# Side-chain choices in a minibinder for 3-deoxy-manno-octulosonate cytidylyltransferase

Target sequence: MSFTVIIPARFASSRLPGKPLADIKGKPMIQHVFEKALQSGASRVIIATDNENVADVAKSFGAEVCMTSVNHNSGTERLAEVVEKLAIPDNEIIVNIQGDEPLIPPVIVRQVADNLAKFNVNMASLAVKIHDAEELFNPNAVKVLTDKDGYVLYFSRSVIPYDRDQFMNLQDVQKVQLSDAYLRHIGIYAYRAGFIKQYVQWAPTQLENLEKLEQLRVLYNGERIHVELAKEVPAVGVDTAEDLEKVRAILAAN

Starting minibinder, 65 residues: RRPPLVFNFDLDDGGELTITIYFVDDKEEGVHKIVFVFNDLTKDGEETLSVLRLKFPRTEEELNQ

A model of the two together, with the target as the first chain:
């Protein structure tokens, strides 16, 4: 089974402008992501960017580049532009890897692509167990619930499921004992290319706008998303300069 | 492809500057480009990036190939 990786990489960032080009051990961050995508066994890897400098640097390390609009309202809209500009067949499996995840394990990139085909869904993703109460209550950690077969019931920035016995009278977050019910969504997705085009035809929903979670549009329209526990827990992505220093330290130890 | 050049400097105020120089052969546009990425890390841990890009036409020899 073959799959195409698309790596969106925007230049603008509220916290670290030019982030895709930030240096990590002599390579720009986007190059680390590109190399992980190649190691996953993708048949094609495309960097999608709105910035000529990101494009030029990506070309310098041999990546295929697709220029995209600055004006997209979601990452999925950017993927739709790539699919359309490059005439990617509707049945092609597309894996979206964020350009700010230089430590993404290649095995989980392959995992999400394989699961798209295996479970006969139009969209697949991954999760990890939450082991830390601080993470559980962090609204920047997206929680996911699945049914017994791995099909998503809901995503939320709120703590789900609500543990009535522990949370009703909670005085100290540090006292929470976490069961296996708590999953954090990992922002890696696989789709059929035709489904990406369908997604952009759907109107934005109040649900996705309140949560700021674009995948909720899929559930709102009655389509299923499959989620499995990741085979390897990915390290943190890069949002801030502090995150970038953590990534640099990890790669220096290797 | 020509590998990038990477230069690291410790600054007098305790910060660090990394300059990375990329060499690009843009066959679609018909030019060579040099891209400079300046990665400035302050002593307080703030990081900023700036970019300078230069374009050069291909030589007549390259255009005739």
């Amino acid at each position: 089974m073959s799959f195409t990786v698309i790596i969106p990489a925007r230049f603008a960032s509220s916290r670290l402008p030019g982030k895709p080009l930030a240096d990590i051990k002599g390579k720009p961050m986007i190059q680390h992501v590109f190399e992980k995508a190649l190691q996953s066994g993708a048949s094609r890897v495309i960097i999608a960017t709105d910035n000529e400098n990101v494009a030029d640097v990506a070309k310098s390390f041999g990546a295929e580049v697709c220029m995209t609009s600055v004006n997209h309202n979601s990452g999925t809209e950017r993927l739709a532009e790539v699919v359309e500009k490059l005439a990617i067949p509707d049945n092609e499996i597309i894996v979206n890897i964020q350009g700010d995840e230089p430590l993404i394990p290649p095995v989980i990139v392959r995992q999400v692509a394989d699961n798209l085909a295996k479970f006969n869904v139009n969209m697949a993703s991954l999760a990890v167990k939450i082991h830390d109460a601080e993470e559980l209550f962090n609204p920047n950690a997206v929680k996911v619930l699945t049914d017994k077969d791995g099909y998503v019931l809901y995503f939320s920035r709120s703590v789900i499921p609500y543990d009535r016995d522990q949370f009703m009278n909670l005085q100290d977050v540090q006292k929470v004992q976490l069961s296996d019910a708590y999953l954090r969504h990992i922002g890696i997705y696989a789709y059929r290319a035709g489904f990406i085009k369908q997604y952009v035809q759907w109107a934005p929903t109040q649900l996705e706008n309140l949560e700021k979670l674009e995948q909720l549009r899929v559930l709102y329209n009655g389509e299923r998303i499959h989620v499995e526990l990741a085979k390897e827990v990915p390290a943190v992505g890069v949002d801030t300069a502090e995150d970038l220093e953590k990534v640099r330290a990890i790669l220096a130890a290797n | 492809r020509r590998p990038p050049l990477v230069f690291n400097f410790d600054l007098d105020d305790g910060g660090e500057l990394t300059i990375t120089i990329y060499f690009v052969d843009d066959k679609e546009e018909g030019v060579h480009k040099i891209v400079f990425v300046f990665n400035d890390l302050t002593k307080d841990g703030e990081e900023t990036l700036s970019v300078l890009r230069l374009k050069f036409p291909r030589t007549e020899e390259e255009l005739n190939q």

The site on 3-deoxy-manno-octulosonate cytidylyltransferase has three parts. A loop region carries the nonpolar L16, L21, A22 and P28, along with G18 and D23. One helix presents E52, N53, D56, V57, K59 and S60, and another, near the C-terminus, adds L244, E245 and R248. The binder meets this surface mainly through its second, third and fourth strands.

All structures and changes in binding described here come from calculation, not experiment. Each variant is built from and compared with the working design, the best one up to that point.

## 1. R53K

Swapping R53 for lysine is predicted to strengthen binding. On strand 4, either side chain forms salt bridges with target E52 and D56 and a hydrogen bond to target N53, so a positive charge still faces the acidic patch. Some packing is lost, including that against target E52, and the contacts do not explain the gain. R53K is carried forward.

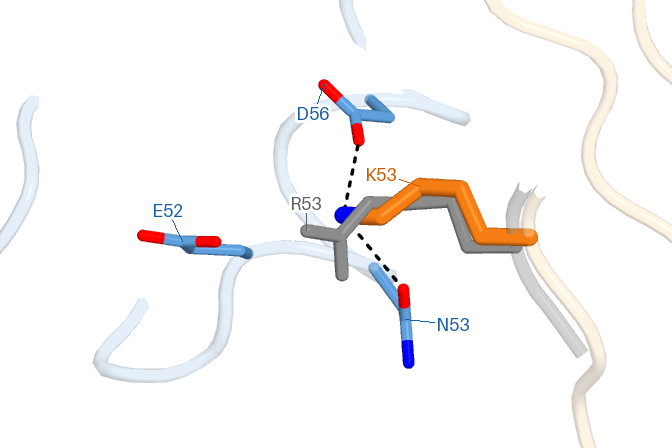
R53K beside target E52, N53 and D56, with the old side chain in gray, the new one in orange and target residues in blue. Throughout, dashed lines are the polar contacts of just the one model drawn; a bond that most other predictions lack is treated as absent in the text.

## 2. F23S, V24N and V51L

Computed binding drops sharply with F23S, V24N and V51L. In the working design, F23 grazes target S60, V24 rests against target D56, and V51 lies against target N53. The variant cannot be placed reliably, so its contacts are unknown and no single swap can be blamed.

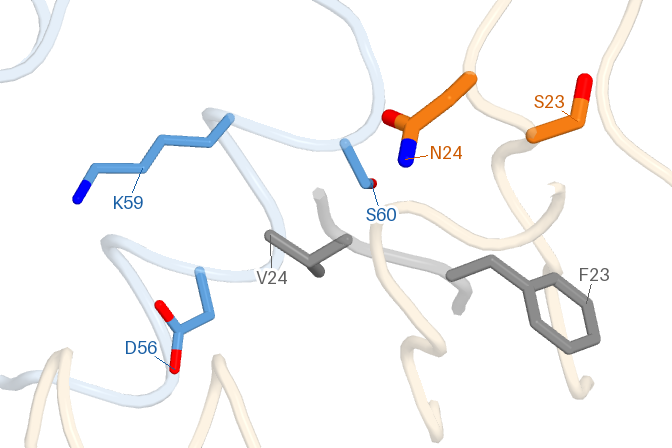
V24N and F23S, overlaid on the working design's pose, near target D56, K59 and S60.

## 3. G45L

G45L is strongly disfavored by the calculation. This strand 4 glycine only brushes target A241, and the leucine variant yields no dependable complex. Glycine fits tight spaces and allows unusual backbone angles, either of which may matter here.

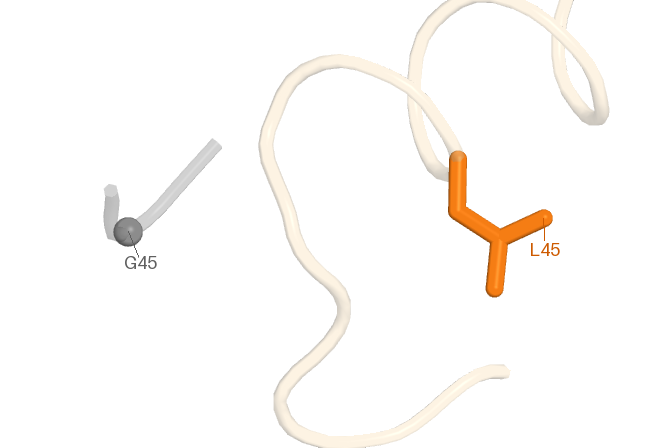
G45L on the working design's pose, with no target residue near enough to draw.

## 4. D26Q and K33Y

The variant with D26Q and K33Y is expected to be a much weaker binder. Beforehand, binder D26 forms a salt bridge with target K59, despite lying near the like-charged target D56, and binder K33 pairs with that aspartate. Removing both charges plausibly costs both bridges, though the new binding arrangement is too uncertain to tell.

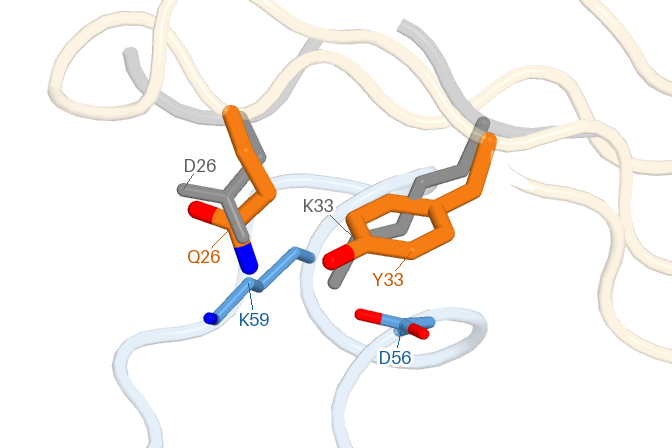
D26Q and K33Y, superimposed on the working design's pose, with target D56 and K59.

## 5. Y22F

With Y22F, the design is predicted to bind more tightly. Both rings reach from strand 2 to target P28, V57 and S60, and binder V35 now regains contact with target V57. Proline and valine offer a nonpolar surface, which may suit a ring without a hydroxyl. F22 joins the working design.

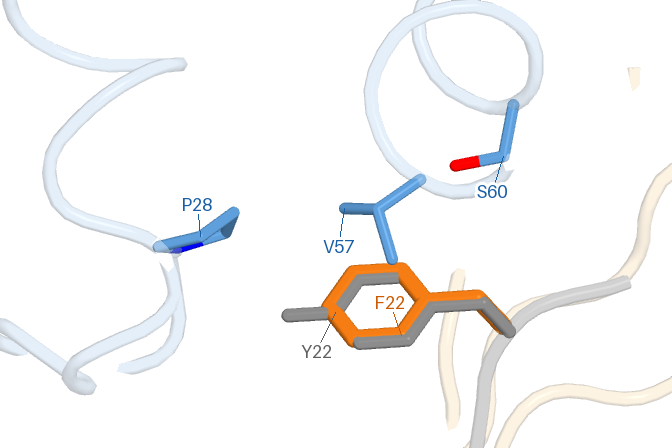
Y22F among target P28, V57 and S60.

## 6. L49I

Computed binding goes up with L49I. Leucine on strand 4 touches target L21 and A22; isoleucine keeps these and also reaches target L16 and G18. The two side chains are the same size, so the benefit probably comes from shape: branching next to the backbone suits a strand and seems to fit this loop. The swap is kept.

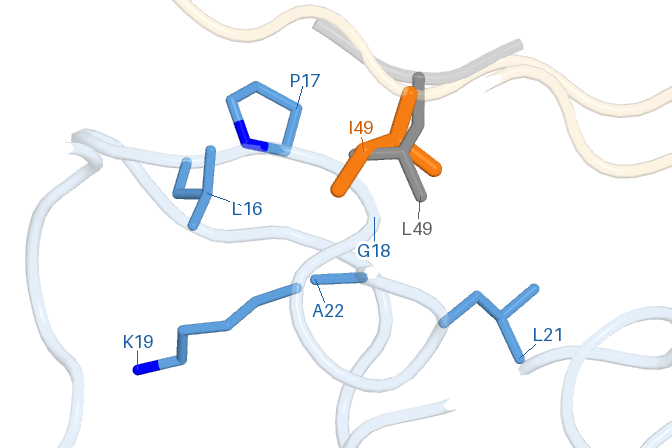
L49I with target L16, P17, G18, K19, L21 and A22.

## 7. F23S and V51N

Together, F23S and V51N are predicted to weaken binding greatly. Binder position 23 still skims target S60, N51 adds a hydrogen bond to target N53, and binder E47 loses its contact with target L16. These small changes hardly account for the result. F23S also appears in variant 2, and since side chains alternate along a strand, F23 may support the binder's fold from the opposite face. Neither variant isolates it.

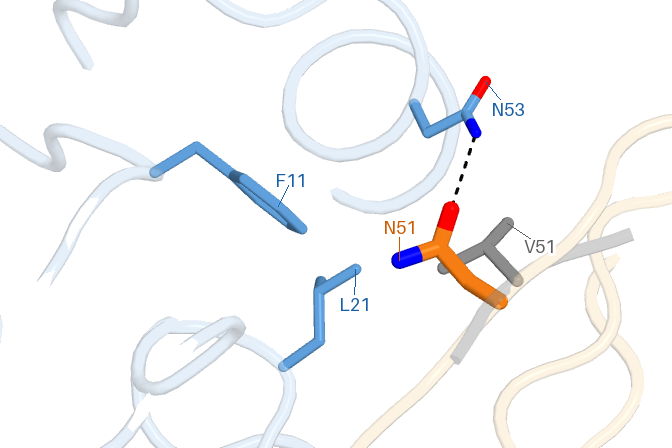
V51N near target F11, L21 and N53.

## 8. V6Q and V51H

The calculation disfavors V6Q with V51H. On strand 1, Q6 trades valine's contact with target G26 for a hydrogen bond to target D23. H51 stays against target N53, hydrogen-bonds to it and reaches target F11. Meanwhile, binder T18 parts from target D23, and binder E47 from target L16 and L244. The new hydrogen bonds may not repay the lost packing.

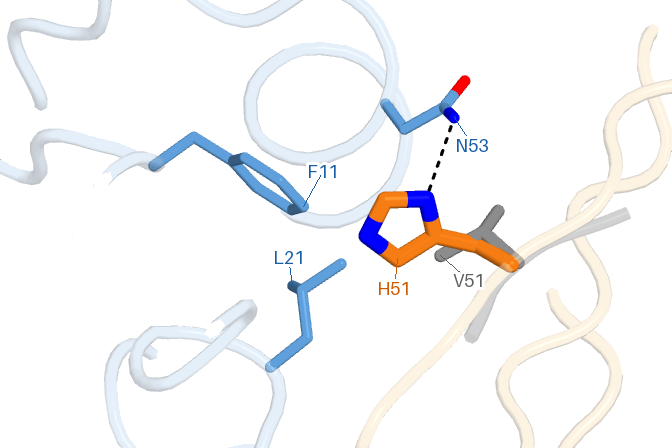
V51H with target F11, L21 and N53.

## 9. K53N

K53N leaves computed binding about the same. The binder's asparagine keeps the hydrogen bond to target N53 and replaces the salt bridge to target D56 with another hydrogen bond. Binder K33 and K55 gain bridges to target E52, which may compensate, although the acidic binder E29 also approaches that glutamate. The working design retains K53.

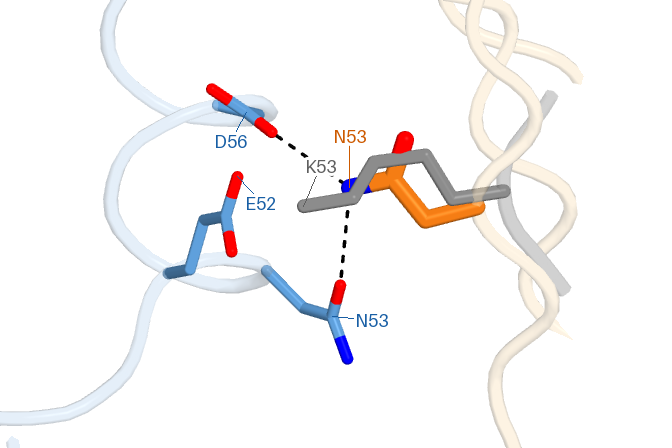
Binder swap K53N facing target E52, N53 and D56.

## 10. R1D, K33I and N39Q

Combining R1D, K33I and N39Q gives a design predicted to bind far more weakly. Binder R1 lies against target S60, F61 and G62, whereas D1 finds no lasting partner. I33 gives up lysine's salt bridge and scarcely reaches target D56. Q39 preserves asparagine's contacts with target A22 and D23, including a backbone hydrogen bond, so suspicion falls more on the other two swaps.

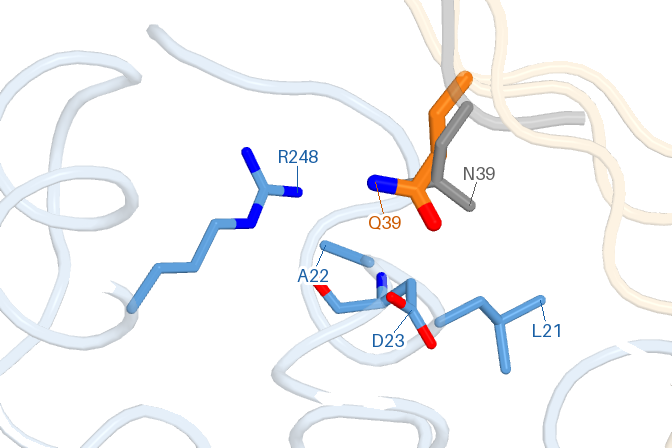
N39Q with target L21, A22, D23 and R248.

## 11. N39V, I49Y and K53D

Computed binding falls steeply with N39V, I49Y and K53D. No trustworthy complex emerges, but each swap has a possible cost. Valine cannot make the side-chain hydrogen bond to the backbone of target D23, tyrosine may crowd the loop around target L21, and aspartate brings a negative charge toward target D56.

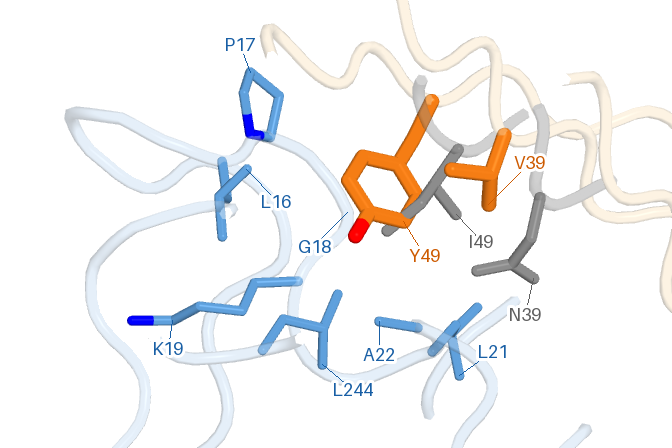
I49Y and N39V with target L16, P17, G18, K19, L21, A22 and L244.

## 12. V24N, I49Y and K53R

The set V24N, I49Y and K53R is heavily disfavored by the calculation. The original residues meet target D56, the L16 to A22 loop and N53, while the variant's placement is unresolved. Arginine is accommodated at binder position 53 in the starting design, which makes V24N and I49Y the likelier causes.

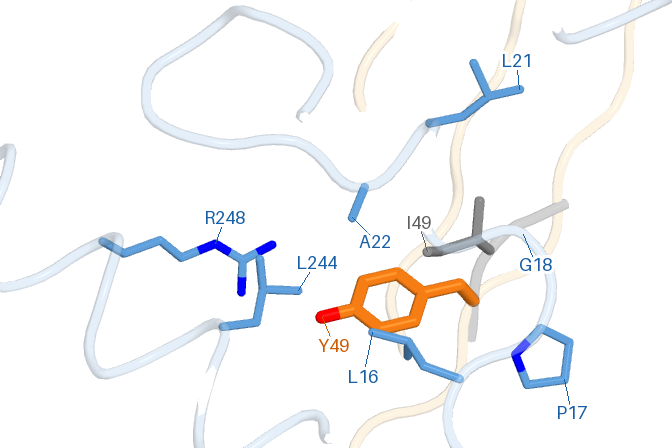
I49Y, laid onto the working design's pose, with target L16, P17, G18, L21, A22, L244 and R248.

## 13. V6N

Predicted binding is essentially unchanged by V6N. Asparagine keeps the contact with target G26 and adds a hydrogen bond to target D23, while binder R1 and E47 lose some packing. An exposed hydrogen bond often gains little because it replaces bonds to water, and that may apply here. V6 stays.

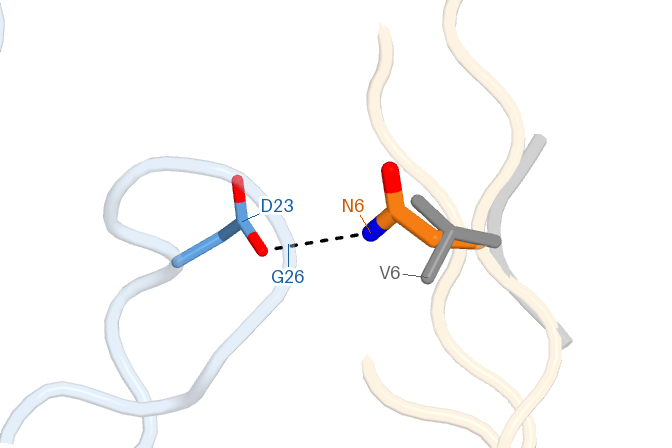
V6N beside target D23 and G26.

## 14. T20S and E47L

The pair T20S and E47L is favored by the calculation. Binder position 20 remains at the fringe of target D23. Binder E47 touches target L16 and L244 and bridges to R248, but also sits near the negative target E245. L47 keeps only the L16 contact, and binder I49 loses its own contact there, while binder N39 gains a hydrogen bond to the backbone of target L21. Relief of repulsion may outweigh the lost bridge, though the two swaps are not tested separately. Both are carried forward.

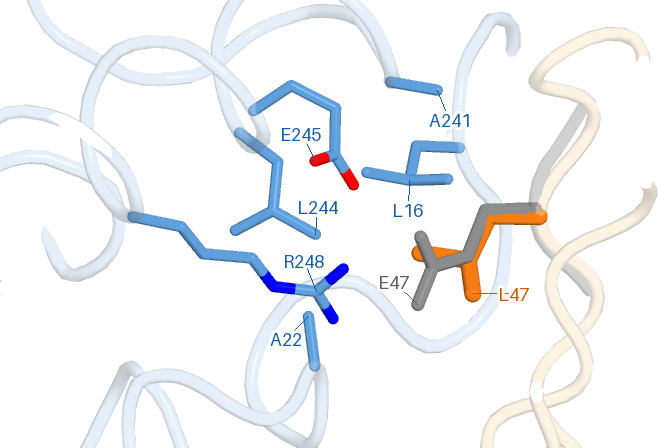
E47L with target L16, A22, A241, L244, E245 and R248.

## 15. I49D

I49D is predicted to weaken binding severely. Isoleucine's contacts with target G18, L21 and A22 give way to contact with target F11, and binder N39 loses much of its hold on the same loop. The likely reason is that a carboxylate is costly to strip of water against a nonpolar patch.

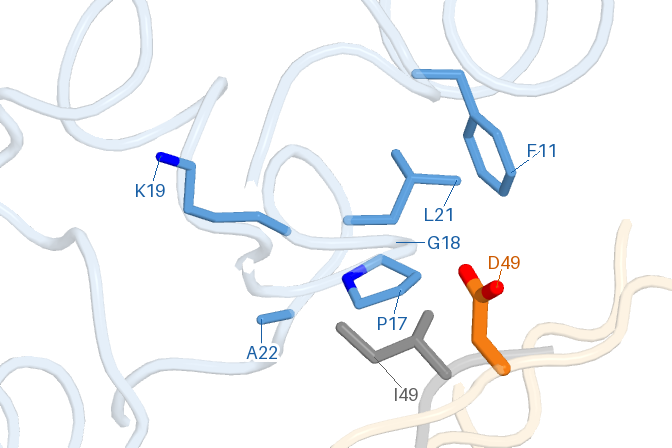
I49D with target F11, P17, G18, K19, L21 and A22.

## 16. L41T

A much weaker binder is expected from L41T. Leucine on strand 3 only grazes target E245 and R248, yet with threonine, which makes no stable contact, the whole binder shifts. Binder F22 and V24 leave target S60, and binder N39 exchanges its hydrogen bond to target L21 for one to R248. A longer nonpolar side chain here may help seat the sheet.

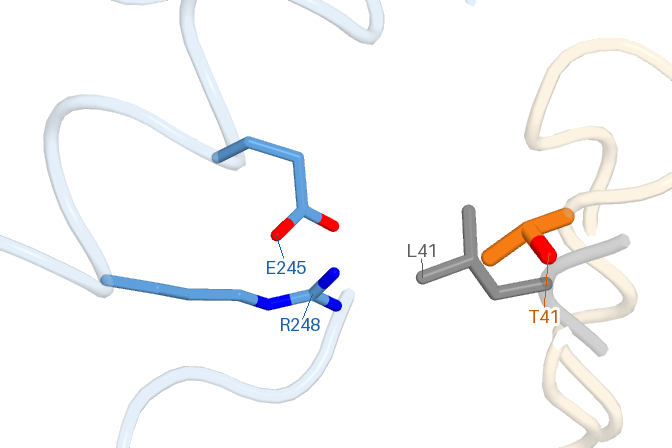
L41T near target E245 and R248.

## 17. D26W

Computed binding goes down with D26W. Tryptophan lies against target K59 but cannot form aspartate's salt bridge, and binder F22 and V24 lose touch with target S60. Removing the like charge near target D56 apparently does not make up for these losses.

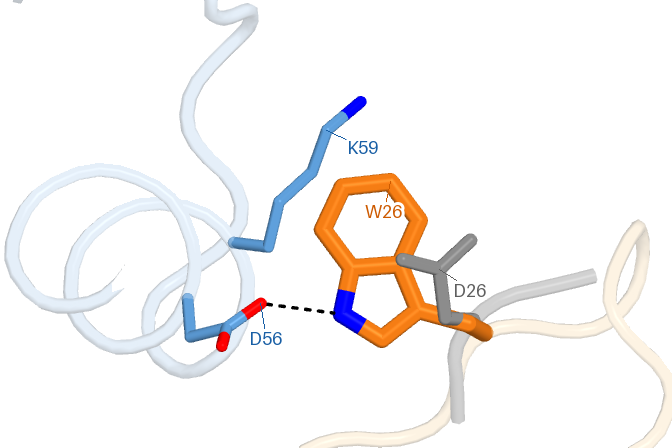
D26W beside target D56 and K59.

## 18. L41M, V51S and R58M

With L41M, V51S and R58M, the design is predicted to bind more tightly. M41 settles against target E245, which leucine hardly reaches. S51 keeps valine's contact with target N53 and adds a hydrogen bond. Binder position 58, in a loop, has no consistent target contact before or after. Elsewhere, binder V24 gains target K59 and binder V35 gains target N53, while F22 loses target S60. The credit cannot be divided, and all three swaps are kept.

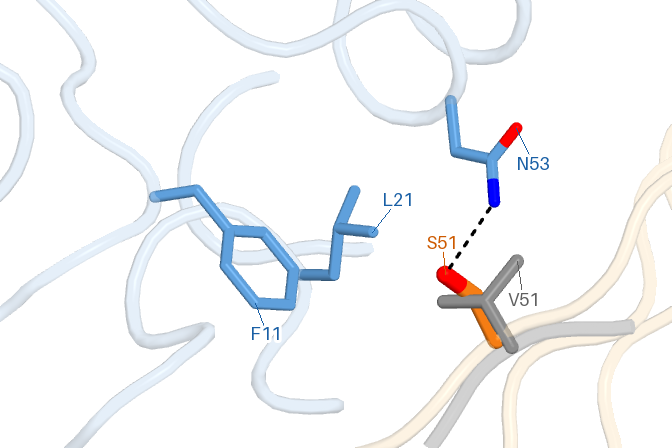
V51S with target F11, L21 and N53.

## The final design and what the target asks for

Variant 18 is the best overall and is predicted to bind far more tightly than the start, with a confidently modelled interface. It carries T20S, Y22F, L41M, E47L, L49I, V51S, R53K and R58M.

Final sequence: RRPPLVFNFDLDDGGELTISIFFVDDKEEGVHKIVFVFNDMTKDGELTISSLKLKFPMTEEELNQ

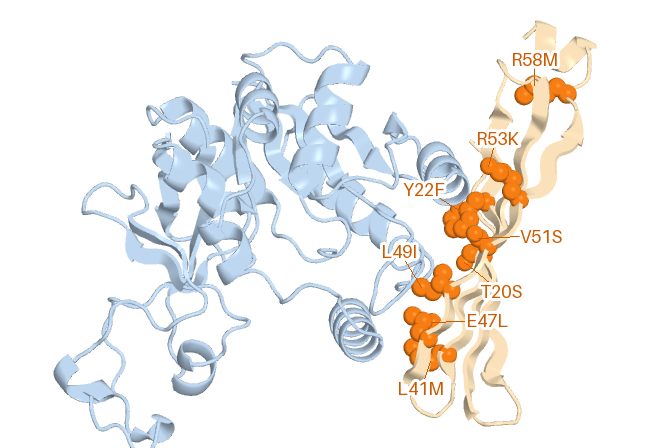
The final complex, with the target in pale blue, the binder in pale orange and side chains that differ from the start as orange spheres.

The predictions favor a nonpolar sheet face against the target's loop region. On the binder, that means isoleucine at 49, supported by V37 and L47, over target L16, G18, L21 and A22, and phenylalanine at 22 against target P28 and V57. Binder N39 supplies hydrogen bonds to the loop's backbone.

Along the target's E52 to S60 helix, the favored designs use complementary polar groups: binder K33 for target D56, lysine or a comparably rated asparagine at binder 53, and serine at binder 51 facing target N53, with binder V24 providing packing. Toward target E245, they keep a long nonpolar side chain, leucine or methionine, at binder 41.

Single swaps predict a penalty for aspartate at binder 49, threonine at 41, leucine in place of G45 and tryptophan in place of D26. With less certainty, because the evidence comes from combined swaps, the predictions also argue against tyrosine at binder 49, polar residues at 23 and 24, and removing the charge of K33.